The surface in question, on an AlpA family transcriptional regulator from Pseudomonadota, takes in an alanine-rich helix near the C-terminus, a loop of polar residues and prolines, and the N-terminal tail. The binder is an antibody Fv.

Target: MQSQPVTLIRRVELQRRVGLSKSAIYDRLDPKSTRHDPSFPRPVSLGGGRAVGFLEHEVDAYIAALVEASRAAA

Starting Fv: VH: QVQLQQSGPGLVKPSGTLSLTCAVSGASISSLLIWSWVRQSPGRGLEWIGGINHNGNAIYSPSLKSRVTMSVDQPKNQFSLHLTSVTAADTAVYYCARLGGFKSYWGQGTLVTVSS VL: DIQLTQSPSSLSVSVGDRVTITCRASQAISKYLAWYQQKPGKAPKLLLYAAYYLHSGVPSRFSGSGSGTDFTLTISSLQPEDFATYYCQHTLGRSFFGGGTKVEIK

The two are predicted to dock like this:
């Protein structure tokens, strides 16, 4: 019966955490971009309007994978 | 729809070199995460062989490090595995994969048999 | 390097049973652990990441717990499609796997 908390963060906070500009984030999300990254956290609708959030635990997992990729050295 | 398509010979002679290639579609090899090779034989379960980033920098399993090389071909959107001096112990199904984060992607698997 | 020890190595169980599989890391790895399911002839399939979170499309009967060194995968009520081999994996650094746990029909 235990569950882990699910927290949504907004685009500005995502930018702060991954260190990417707004346009760089949308390049990762856009399937037509040369920088498209299907492993990048996908937006979740916040209802009603066009507002979106991102799952914090997906963002954290993505950042952990980035650290690993940057540490792959000979 | 990320797809990893493996190619390479399924039969290798002892003391020869095992060579496999993984073609990636639906994502760029230059997207920032690590590309991996994993193998599986009946006696050993899943064994991580190594991983390589888009710049060609690799980390290898210590048990295989002396015999393994990986490479990236960014123009072809592919990465490759070379394992030298093979013996019957290297007979396994080999997978390419994108591991880590909150998603994983796997190739179809290639049975490589080391036999005369 | 991190060593992962799974137990048990195999289980004989019936549909409807609660199944518990453990994975112990040789040193603390926080929550950087994934669980995979593999059926014969197929590539492994991600079940859980970051110790607790279900991958998309994974049924809620699967759950994960633990942090640090001791981790558990639980299947609350085993279904026929759950007979498979299960692996834990450390997801930061070298991506070593546990030895696997085969869950088979009694």
């Amino acid at each position: 019966m235990q569950s882990q908390p699910v927290t949504l963060i907004r685009r500005v906070e995502l930018q702060r955490r991954v260190g990417l500009s707004k346009s760089a984030i949308y390049d990762r999300l856009d399937p037509k971009s040369t920088r498209h990254d299907p492993s990048f956290p996908r937006p979740v609708s916040l209802g009603g309007g066009r507002a979106v959030g991102f799952l914090e635990h997906e963002v954290d997992a993505y950042i952990a994978a980035l650290v690993e990729a940057s540490r792959a050295a000979a | 729809q990320v797809q990893l398509q493996q190619s390479g010979p399924g039969l290798v002679k002892p003391s020869g070199t095992l060579s496999l290639t993984c073609a990636v579609s639906g994502a760029s090899i230059s997207s920032l995460l690590i590309w991996s090779w994993v193998r599986q034989s009946p006696g050993r379960g899943l064994e991580w062989i190594g991983g390589i980033n888009h710049n060609g920098n690799a980390i290898y399993s210590p048990s295989l490090k002396s015999r393994v090389t990986m490479s990236v071909d960014q123009p072809k959107n592919q990465f490759s595995l070379h394992l030298t001096s093979v013996t019957a112990a290297d007979t396994a199904v080999y997978y390419c994969a994108r591991l880590g984060g909150f998603k994983s992607y796997w190739g179809q698997g290639t049975l490589v048999t080391v036999s005369s | 390097d991190i060593q992962l020890t799974q137990s048990p190595s195999s289980l004989s169980v019936s549909v409807g049973d609660r199944v518990t599989i453990t994975c112990r890391a040789s040193q603390a790895i926080s929550k950087y652990l994934a669980w995979y399911q593999q059926k014969p002839g197929k590539a492994p399939k991600l079940l859980l990441y970051a110790a607790y979170y279900l991958h998309s499309g994974v049924p809620s009967r699967f759950s994960g717990s633990g942090s640090g060194t001791d981790f558990t995968l639980t299947i609350s009520s085993l279904q026929p499609e759950d007979f498979a081999t299960y692996y834990c994996q450390h997801t930061l650094g070298r991506s070593f796997f546990g030895g696997g746990t085969k869950v088979e029909i009694k």

Binder residues are marked HC (heavy chain) or LC (light chain), and unmarked residues are the target's. Numbering is sequential along each chain. Each round tests swaps against the parent sequence, the best design so far. All structures and binding effects here come from computation, not measurement.

## Round 1: CDR-H3 and L3

We begin with HC R98K/LC G93A/LC R94L. The starting Fv has no reliable placement on the target, so its contacts are unknown. The predicted outcome for target engagement is essentially no change. Placement stays uncertain, and the parent sequence stands.

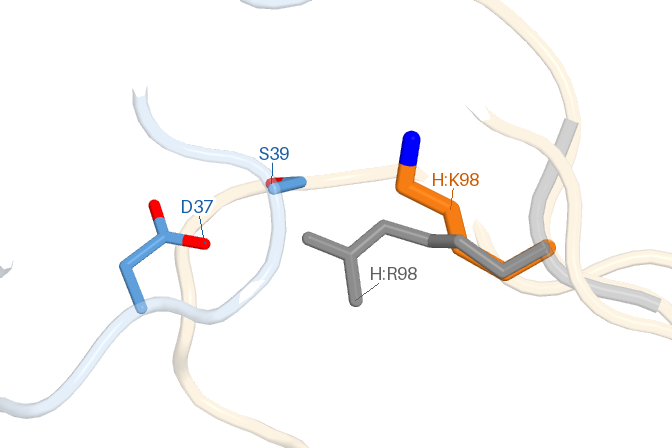
HC R98K with target D37 and S39; close-ups show old side chains gray, new ones orange and target residues blue. Each close-up shows one of several predicted models, with close polar atoms joined by dashes; the discussion ignores those that don't recur across predictions.

## Round 2: CDR-H1 and H3

HC L33W/HC I34D/HC F102Y replaces hydrophobic residues whose partners are unknown. Here is the call: predicted binding is down. Without a dependable pose, contacts cannot explain why, and the swaps are dropped.

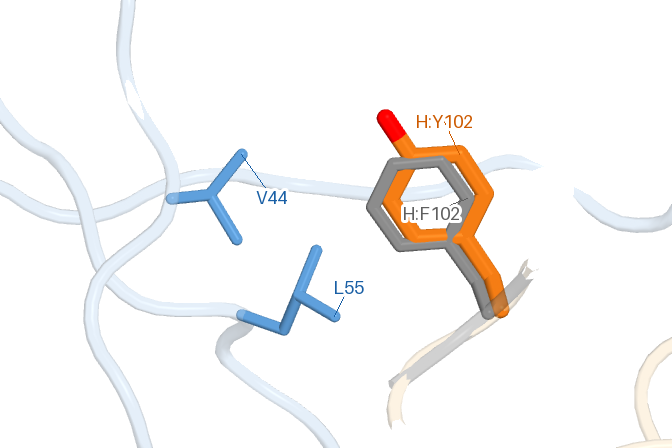
HC F102Y with target V44 and L55, the old binder overlaid on the new pose.

## Round 3: CDR-H1 and L2

HC G26R/LC Y52L also changes residues with no assignable contacts. The variant's computed affinity probably stays level with the parent sequence. The Fv remains unplaced, and neither swap is kept.

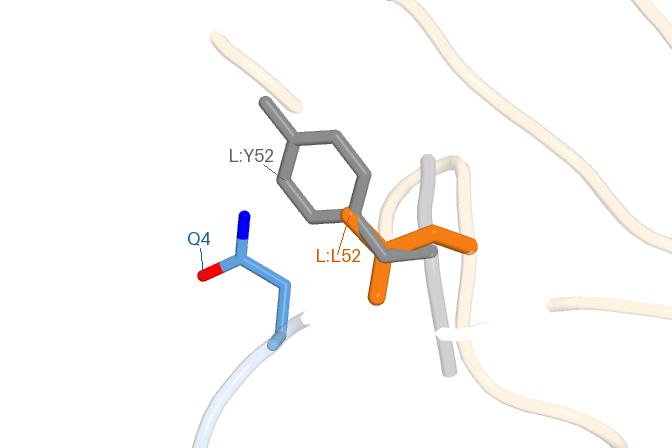
LC Y52L with target Q4.

## Round 4: CDR-H1 and L2

HC S28H/LC Y52S/LC Y53W replaces a serine and neighboring tyrosines, again without known partners. The predicted outcome is an improvement, making this the parent sequence.

A credible pose appears. HC H28 rests against T34 and R35 and hydrogen-bonds to the T34 backbone. LC S52 hydrogen-bonds to Q4, while LC W53 covers Q4, V6 and H57. A small polar residue beside a broad ring plausibly suits the tail, though the swaps share the credit.

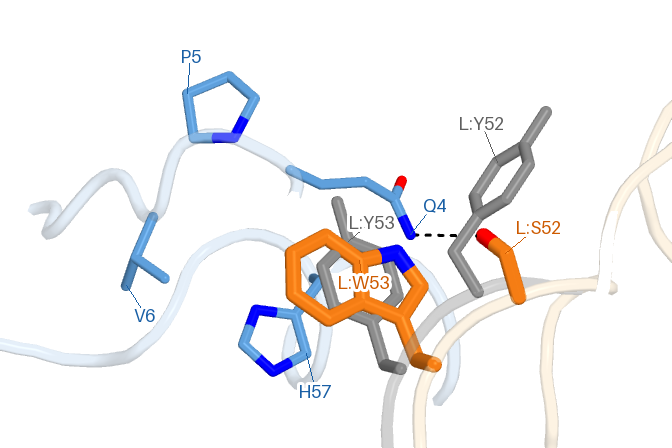
LC Y52S/LC Y53W with target Q4, P5, V6 and H57.

## Round 5: CDR-H3 and L3

In HC F102N/LC S95N, the phenylalanine sits among S39, F40, P41, E58 and A61, and the serine grazes E68. The call: modelled binding is down, and the pair is discarded. The pose becomes uncertain, perhaps because asparagine cannot fill the ring's space between loop and helix.

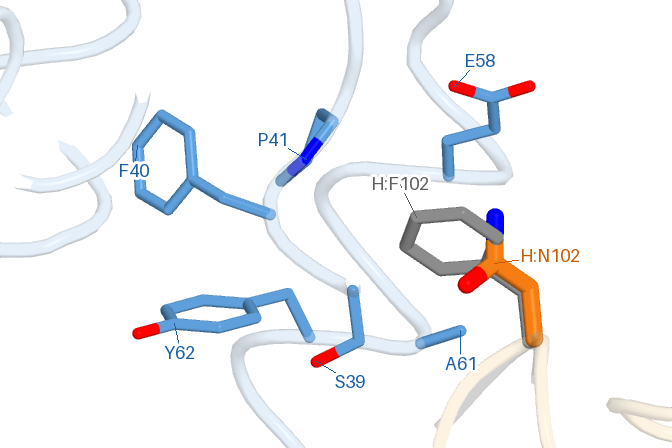
HC F102N with target S39, F40, P41, E58, A61 and Y62.

## Round 6: CDR-H1, H3 and L3

Next is HC L33Q/HC R98V/HC K103Y/LC G93K. HC L33 lies against Y62, A65 and L66, HC R98 hydrogen-bonds to S39, HC K103 bonds to the P38 backbone, and LC G93 brushes E68. Predicted affinity probably sinks far below the parent sequence, which stays. No reliable pose survives; losing hydrophobic cover and polar anchoring together is a possible cause.

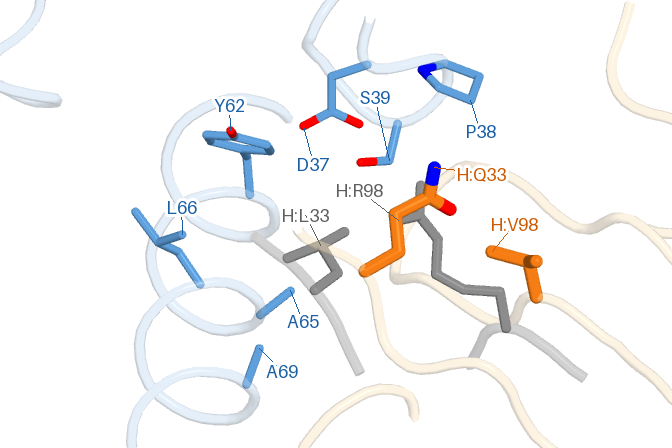
HC L33Q/HC R98V with target D37 to S39, Y62, A65, L66 and A69.

## Round 7: LC framework and CDR-L3

LC Y49M/LC L92I replaces a tyrosine that hydrogen-bonds to H57 and touches A61, and a leucine resting on V67. The computed outcome is a loss, so both are dropped. Placement is again doubtful. Methionine lacks tyrosine's ring and hydroxyl, which may contribute.

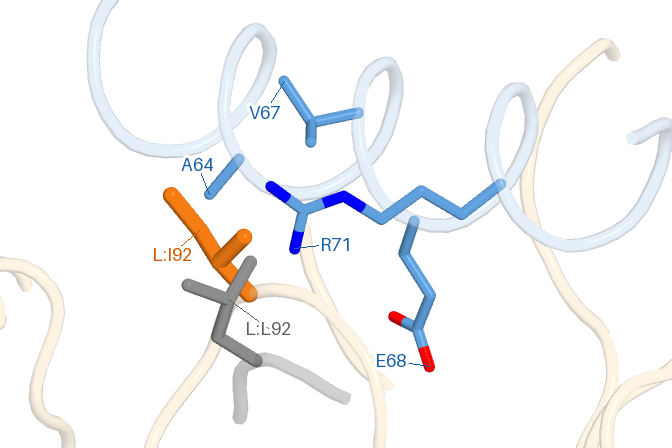
LC L92I with target A64, V67, E68 and R71.

## Round 8: CDR-L3

In LC T91L/LC L92S, the threonine only skims E68 and the leucine contacts V67. Here is the call: predicted binding is up, and both swaps carry forward.

LC L91 now presses on E68, and the LC S92 backbone hydrogen-bonds to it. This closer fit may outweigh losing the HC H28 bond to T34 and the HC I34 contact with E68.

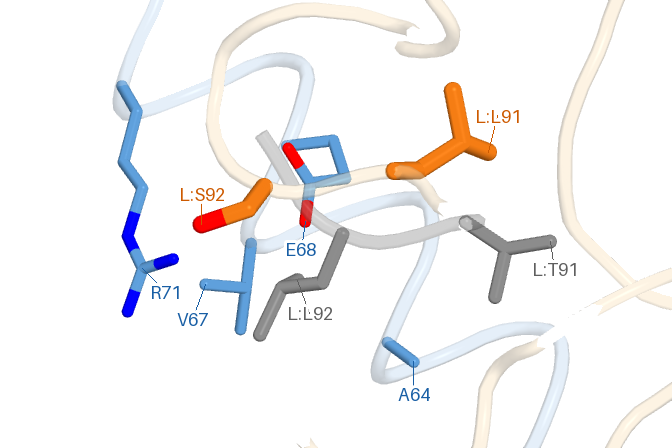
LC T91L/LC L92S with target A64, V67, E68 and R71.

## Round 9: CDR-H1 and H3

HC I34F/HC G101P changes an isoleucine touching A69 and a glycine that scarcely reaches A61, Y62 and A65. Modelled affinity probably rises above the parent sequence, and the variant takes over.

HC F34 spans A69 and A72, and HC P101 sits on A61 and A65. Alanines leave a helix face flat and nonpolar, so added hydrophobic bulk plausibly fits. Nearby, HC Y105 gains contact with P38, while HC K103 loses its bond there.

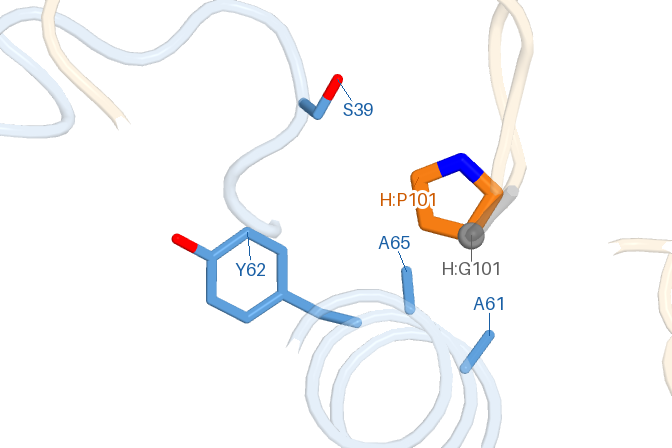
HC G101P with target S39, A61, Y62 and A65.

## Round 10: CDR-H1 and L3

In HC A27E/LC S92T, the alanine touches P38 and the serine by now only grazes E68. The predicted outcome is a large loss, and neither is kept.

The new residues have the same partners, but hydrogen bonds from HC H28 to S33 and HC G100 to S39 disappear. Glutamate may be unwelcome near acidic D37, though its effect is not isolated.

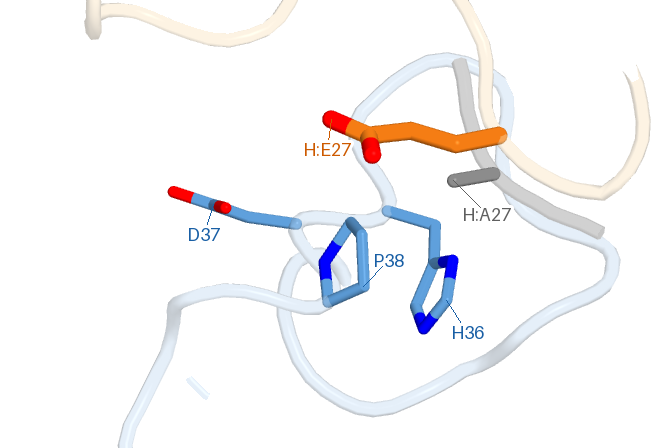
HC A27E with target H36, D37 and P38.

## Round 11: CDR-H3

HC R98I/HC P101M replaces the arginine bonded to S39 and the proline on A61 and A65. The call: computed binding is sharply down, so the parent sequence stands. The pose turns unreliable. Isoleucine's side chain cannot hydrogen-bond and methionine lacks proline's rigidity; either could unsettle CDR-H3.

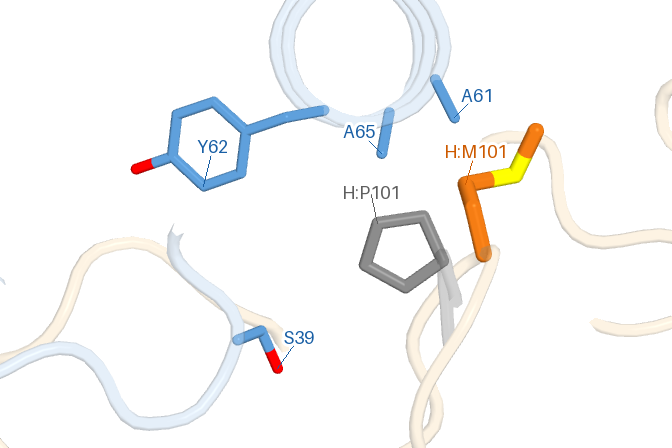
HC P101M with target S39, A61, Y62 and A65.

## Round 12: CDR-H1, L2 and L3

Consider HC H28S/LC S52Y/LC W53Y/LC L91S. HC H28 bonds to the S33 backbone and LC S52 to Q4; LC W53 covers Q4, V6 and H57, and LC L91 now lies on A64 and A65. Expected affinity probably falls far below the parent sequence, and the set is discarded.

HC S28 bonds to the T34 backbone instead. LC Y52 touches Q4 without bonding, LC Y53 misses V6, and LC S91 has no stable partner. Thinner coverage of tail and helix is the likely cost.

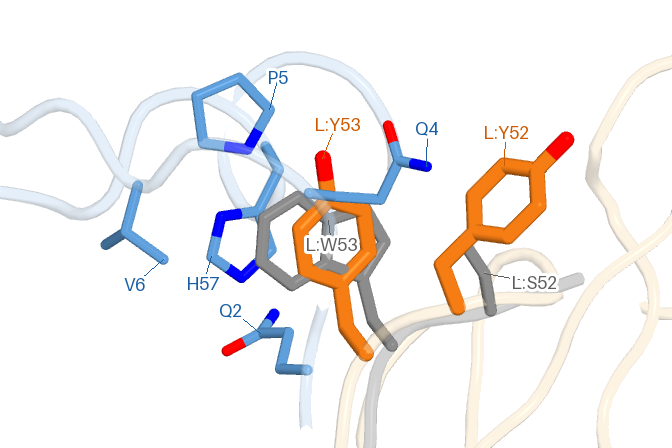
LC S52Y/LC W53Y with target Q2, Q4, P5, V6 and H57.

## Round 13: CDR-H1, H2 and L2

HC H28S/HC I59Y/LC W53Y changes that same histidine and tryptophan, plus an isoleucine on A72. The modelled outcome is a large loss, leaving the parent sequence in place.

HC S28 merely brushes the target loop, and HC Y59 loses A72. LC Y53 gains a hydrogen bond to Q4 but again misses V6. The bond apparently cannot repay the lost packing.

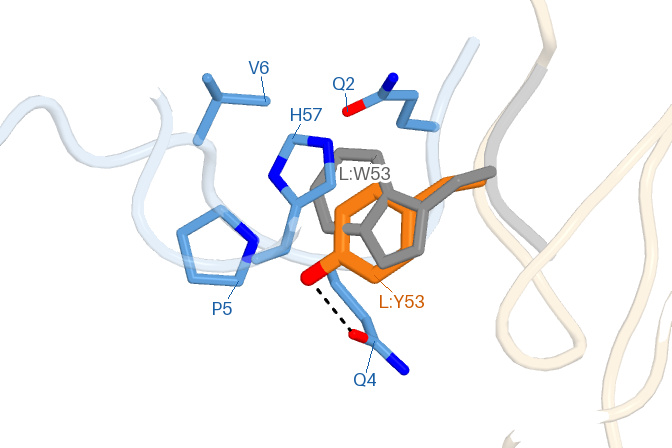
LC W53Y with target Q2, Q4, P5, V6 and H57.

## Round 14: CDR-H1 and LC framework

In HC S31E/LC Y49S, the serine lightly touches D37 and the tyrosine packs against and bonds to H57. Here is the call: predicted binding is far down, and both are dropped. No trustworthy pose remains. Repulsion from D37, loss of the ring against H57, or both could be responsible.

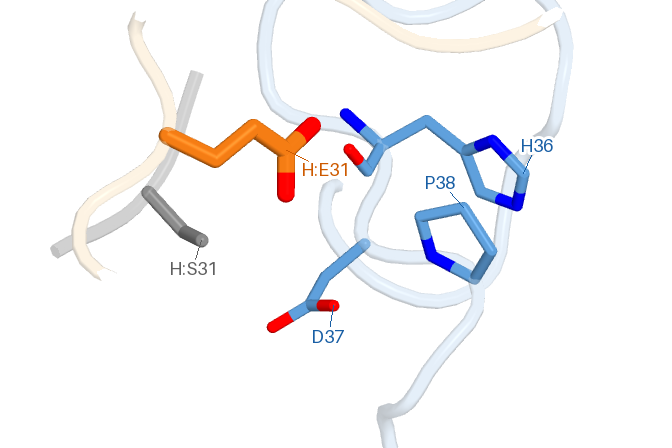
HC S31E with target H36, D37 and P38.

## Round 15: CDR-H1 and H2

HC G26N/HC N57R replaces a glycine whose backbone bonds to H36 and an asparagine just reaching A73. Computed affinity probably rises above the parent sequence, so both carry forward.

HC R57 hydrogen-bonds to the backbones of A73 and A74; arginine's length and charge likely suit the exposed carbonyls at a helix end. HC N26 only skims P31 and H36, but HC H28 gains a bond to the P31 backbone.

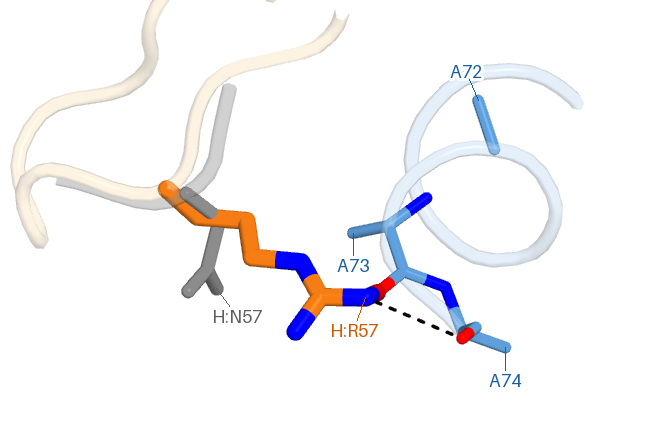
HC N57R with target A72, A73 and A74.

## Round 16: CDR-H3

In HC R98W/HC Y105G, the arginine now forms a salt bridge with D37 besides bonding to S39, and the tyrosine rests on P38. The predicted outcome is a large loss, and the pair is discarded.

HC W98 simply leans on S39, and HC G105 makes no lasting contact. Giving up both charge pairing and ring packing probably loosens the hold on this loop.

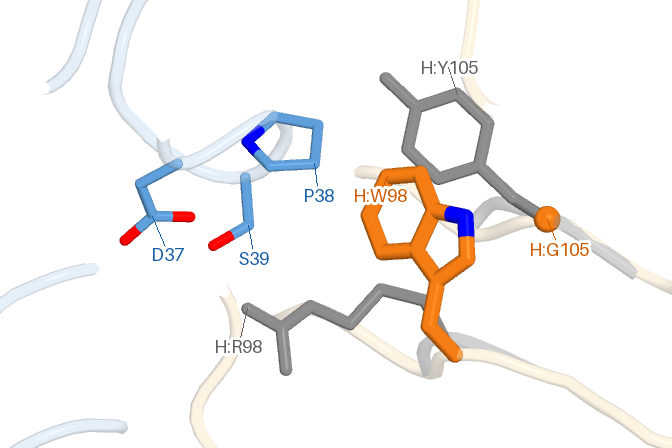
HC R98W/HC Y105G with target D37, P38 and S39.

## Round 17: CDR-H3 and L1

HC P101V/LC Y32V changes the proline on A61 and A65 and a tyrosine across D60, A61 and A64. The call: modelled binding is steeply down, and neither is kept.

HC V101 retains proline's partners, but LC V32 reaches only A64, and HC L33 loses Y62 and A65. Shorter reach or an altered CDR-H3 shape may leave the helix less covered.

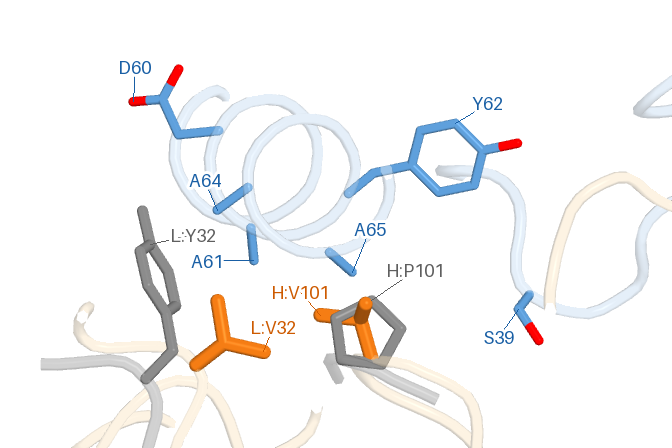
HC P101V/LC Y32V with target S39, D60, A61, Y62, A64 and A65.

## Round 18: The HC loops and CDR-L2

In HC A27S/HC I59V/HC K103S/LC H55Q, the alanine touches P38, the isoleucine touches A72, the lysine grazes P38 and R42, and the histidine has no consistent partner. Predicted affinity probably climbs above the parent sequence, and the set is adopted.

HC S27 keeps P38 and adds a hydrogen bond to H36. HC V59 retains A72, HC S103 skims the loop, and LC Q55 stays unengaged. HC V2 gains P38 and HC F102 gains F40, while HC R57 loses its A74 bond and A73 packing. A snugger fit to the loop may explain the gain, though no swap is isolated.

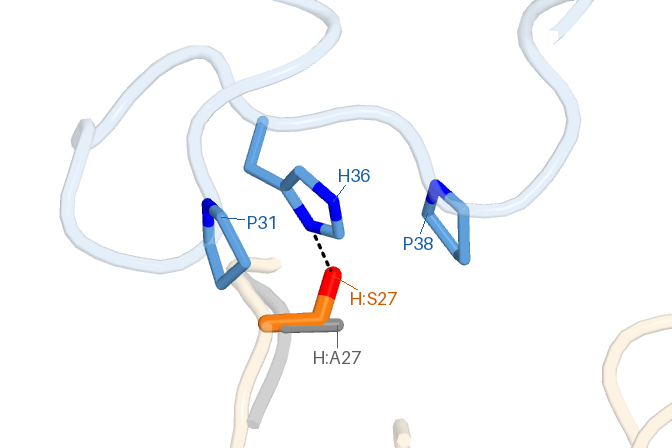
HC A27S with target P31, H36 and P38.

## What this target wants

The round 18 design is the best overall, with a confidently modelled interface and predicted binding far better than the start.

Final Fv: VH: QVQLQQSGPGLVKPSGTLSLTCAVSNSHISSLLFWSWVRQSPGRGLEWIGGINHNGRAVYSPSLKSRVTMSVDQPKNQFSLHLTSVTAADTAVYYCARLGPFSSYWGQGTLVTVSS VL: DIQLTQSPSSLSVSVGDRVTITCRASQAISKYLAWYQQKPGKAPKLLLYAASWLQSGVPSRFSGSGSGTDFTLTISSLQPEDFATYYCQHLSGRSFFGGGTKVEIK

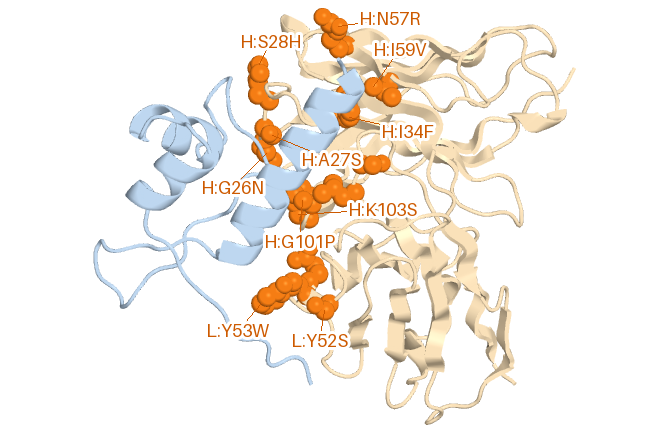
The final complex, with target pale blue, binder pale orange and side chains that differ from the start as orange spheres.

Because swaps come in groups, preferences at single positions are inferences. Along the helix, the predictions favor nonpolar and aromatic cover from HC L33, HC F34, HC P101, LC Y32 and LC L91, with a compact aliphatic residue at HC 59 and arginine at HC 57 near the helix end. The ring of HC F102 bridges helix and loop.

At the target loop, they favor HC R98 pairing with D37 and S39, small hydrogen-bonding residues at HC 27 and HC 31, and rings at HC 28 and HC 105. Around the tail and H57, they favor small, polar LC S52 with aromatic LC W53 and LC Y49.

The predictions argue against acidic side chains near D37, hydrophobic replacements for HC R98, and shrinking the aromatic residues that cover this surface.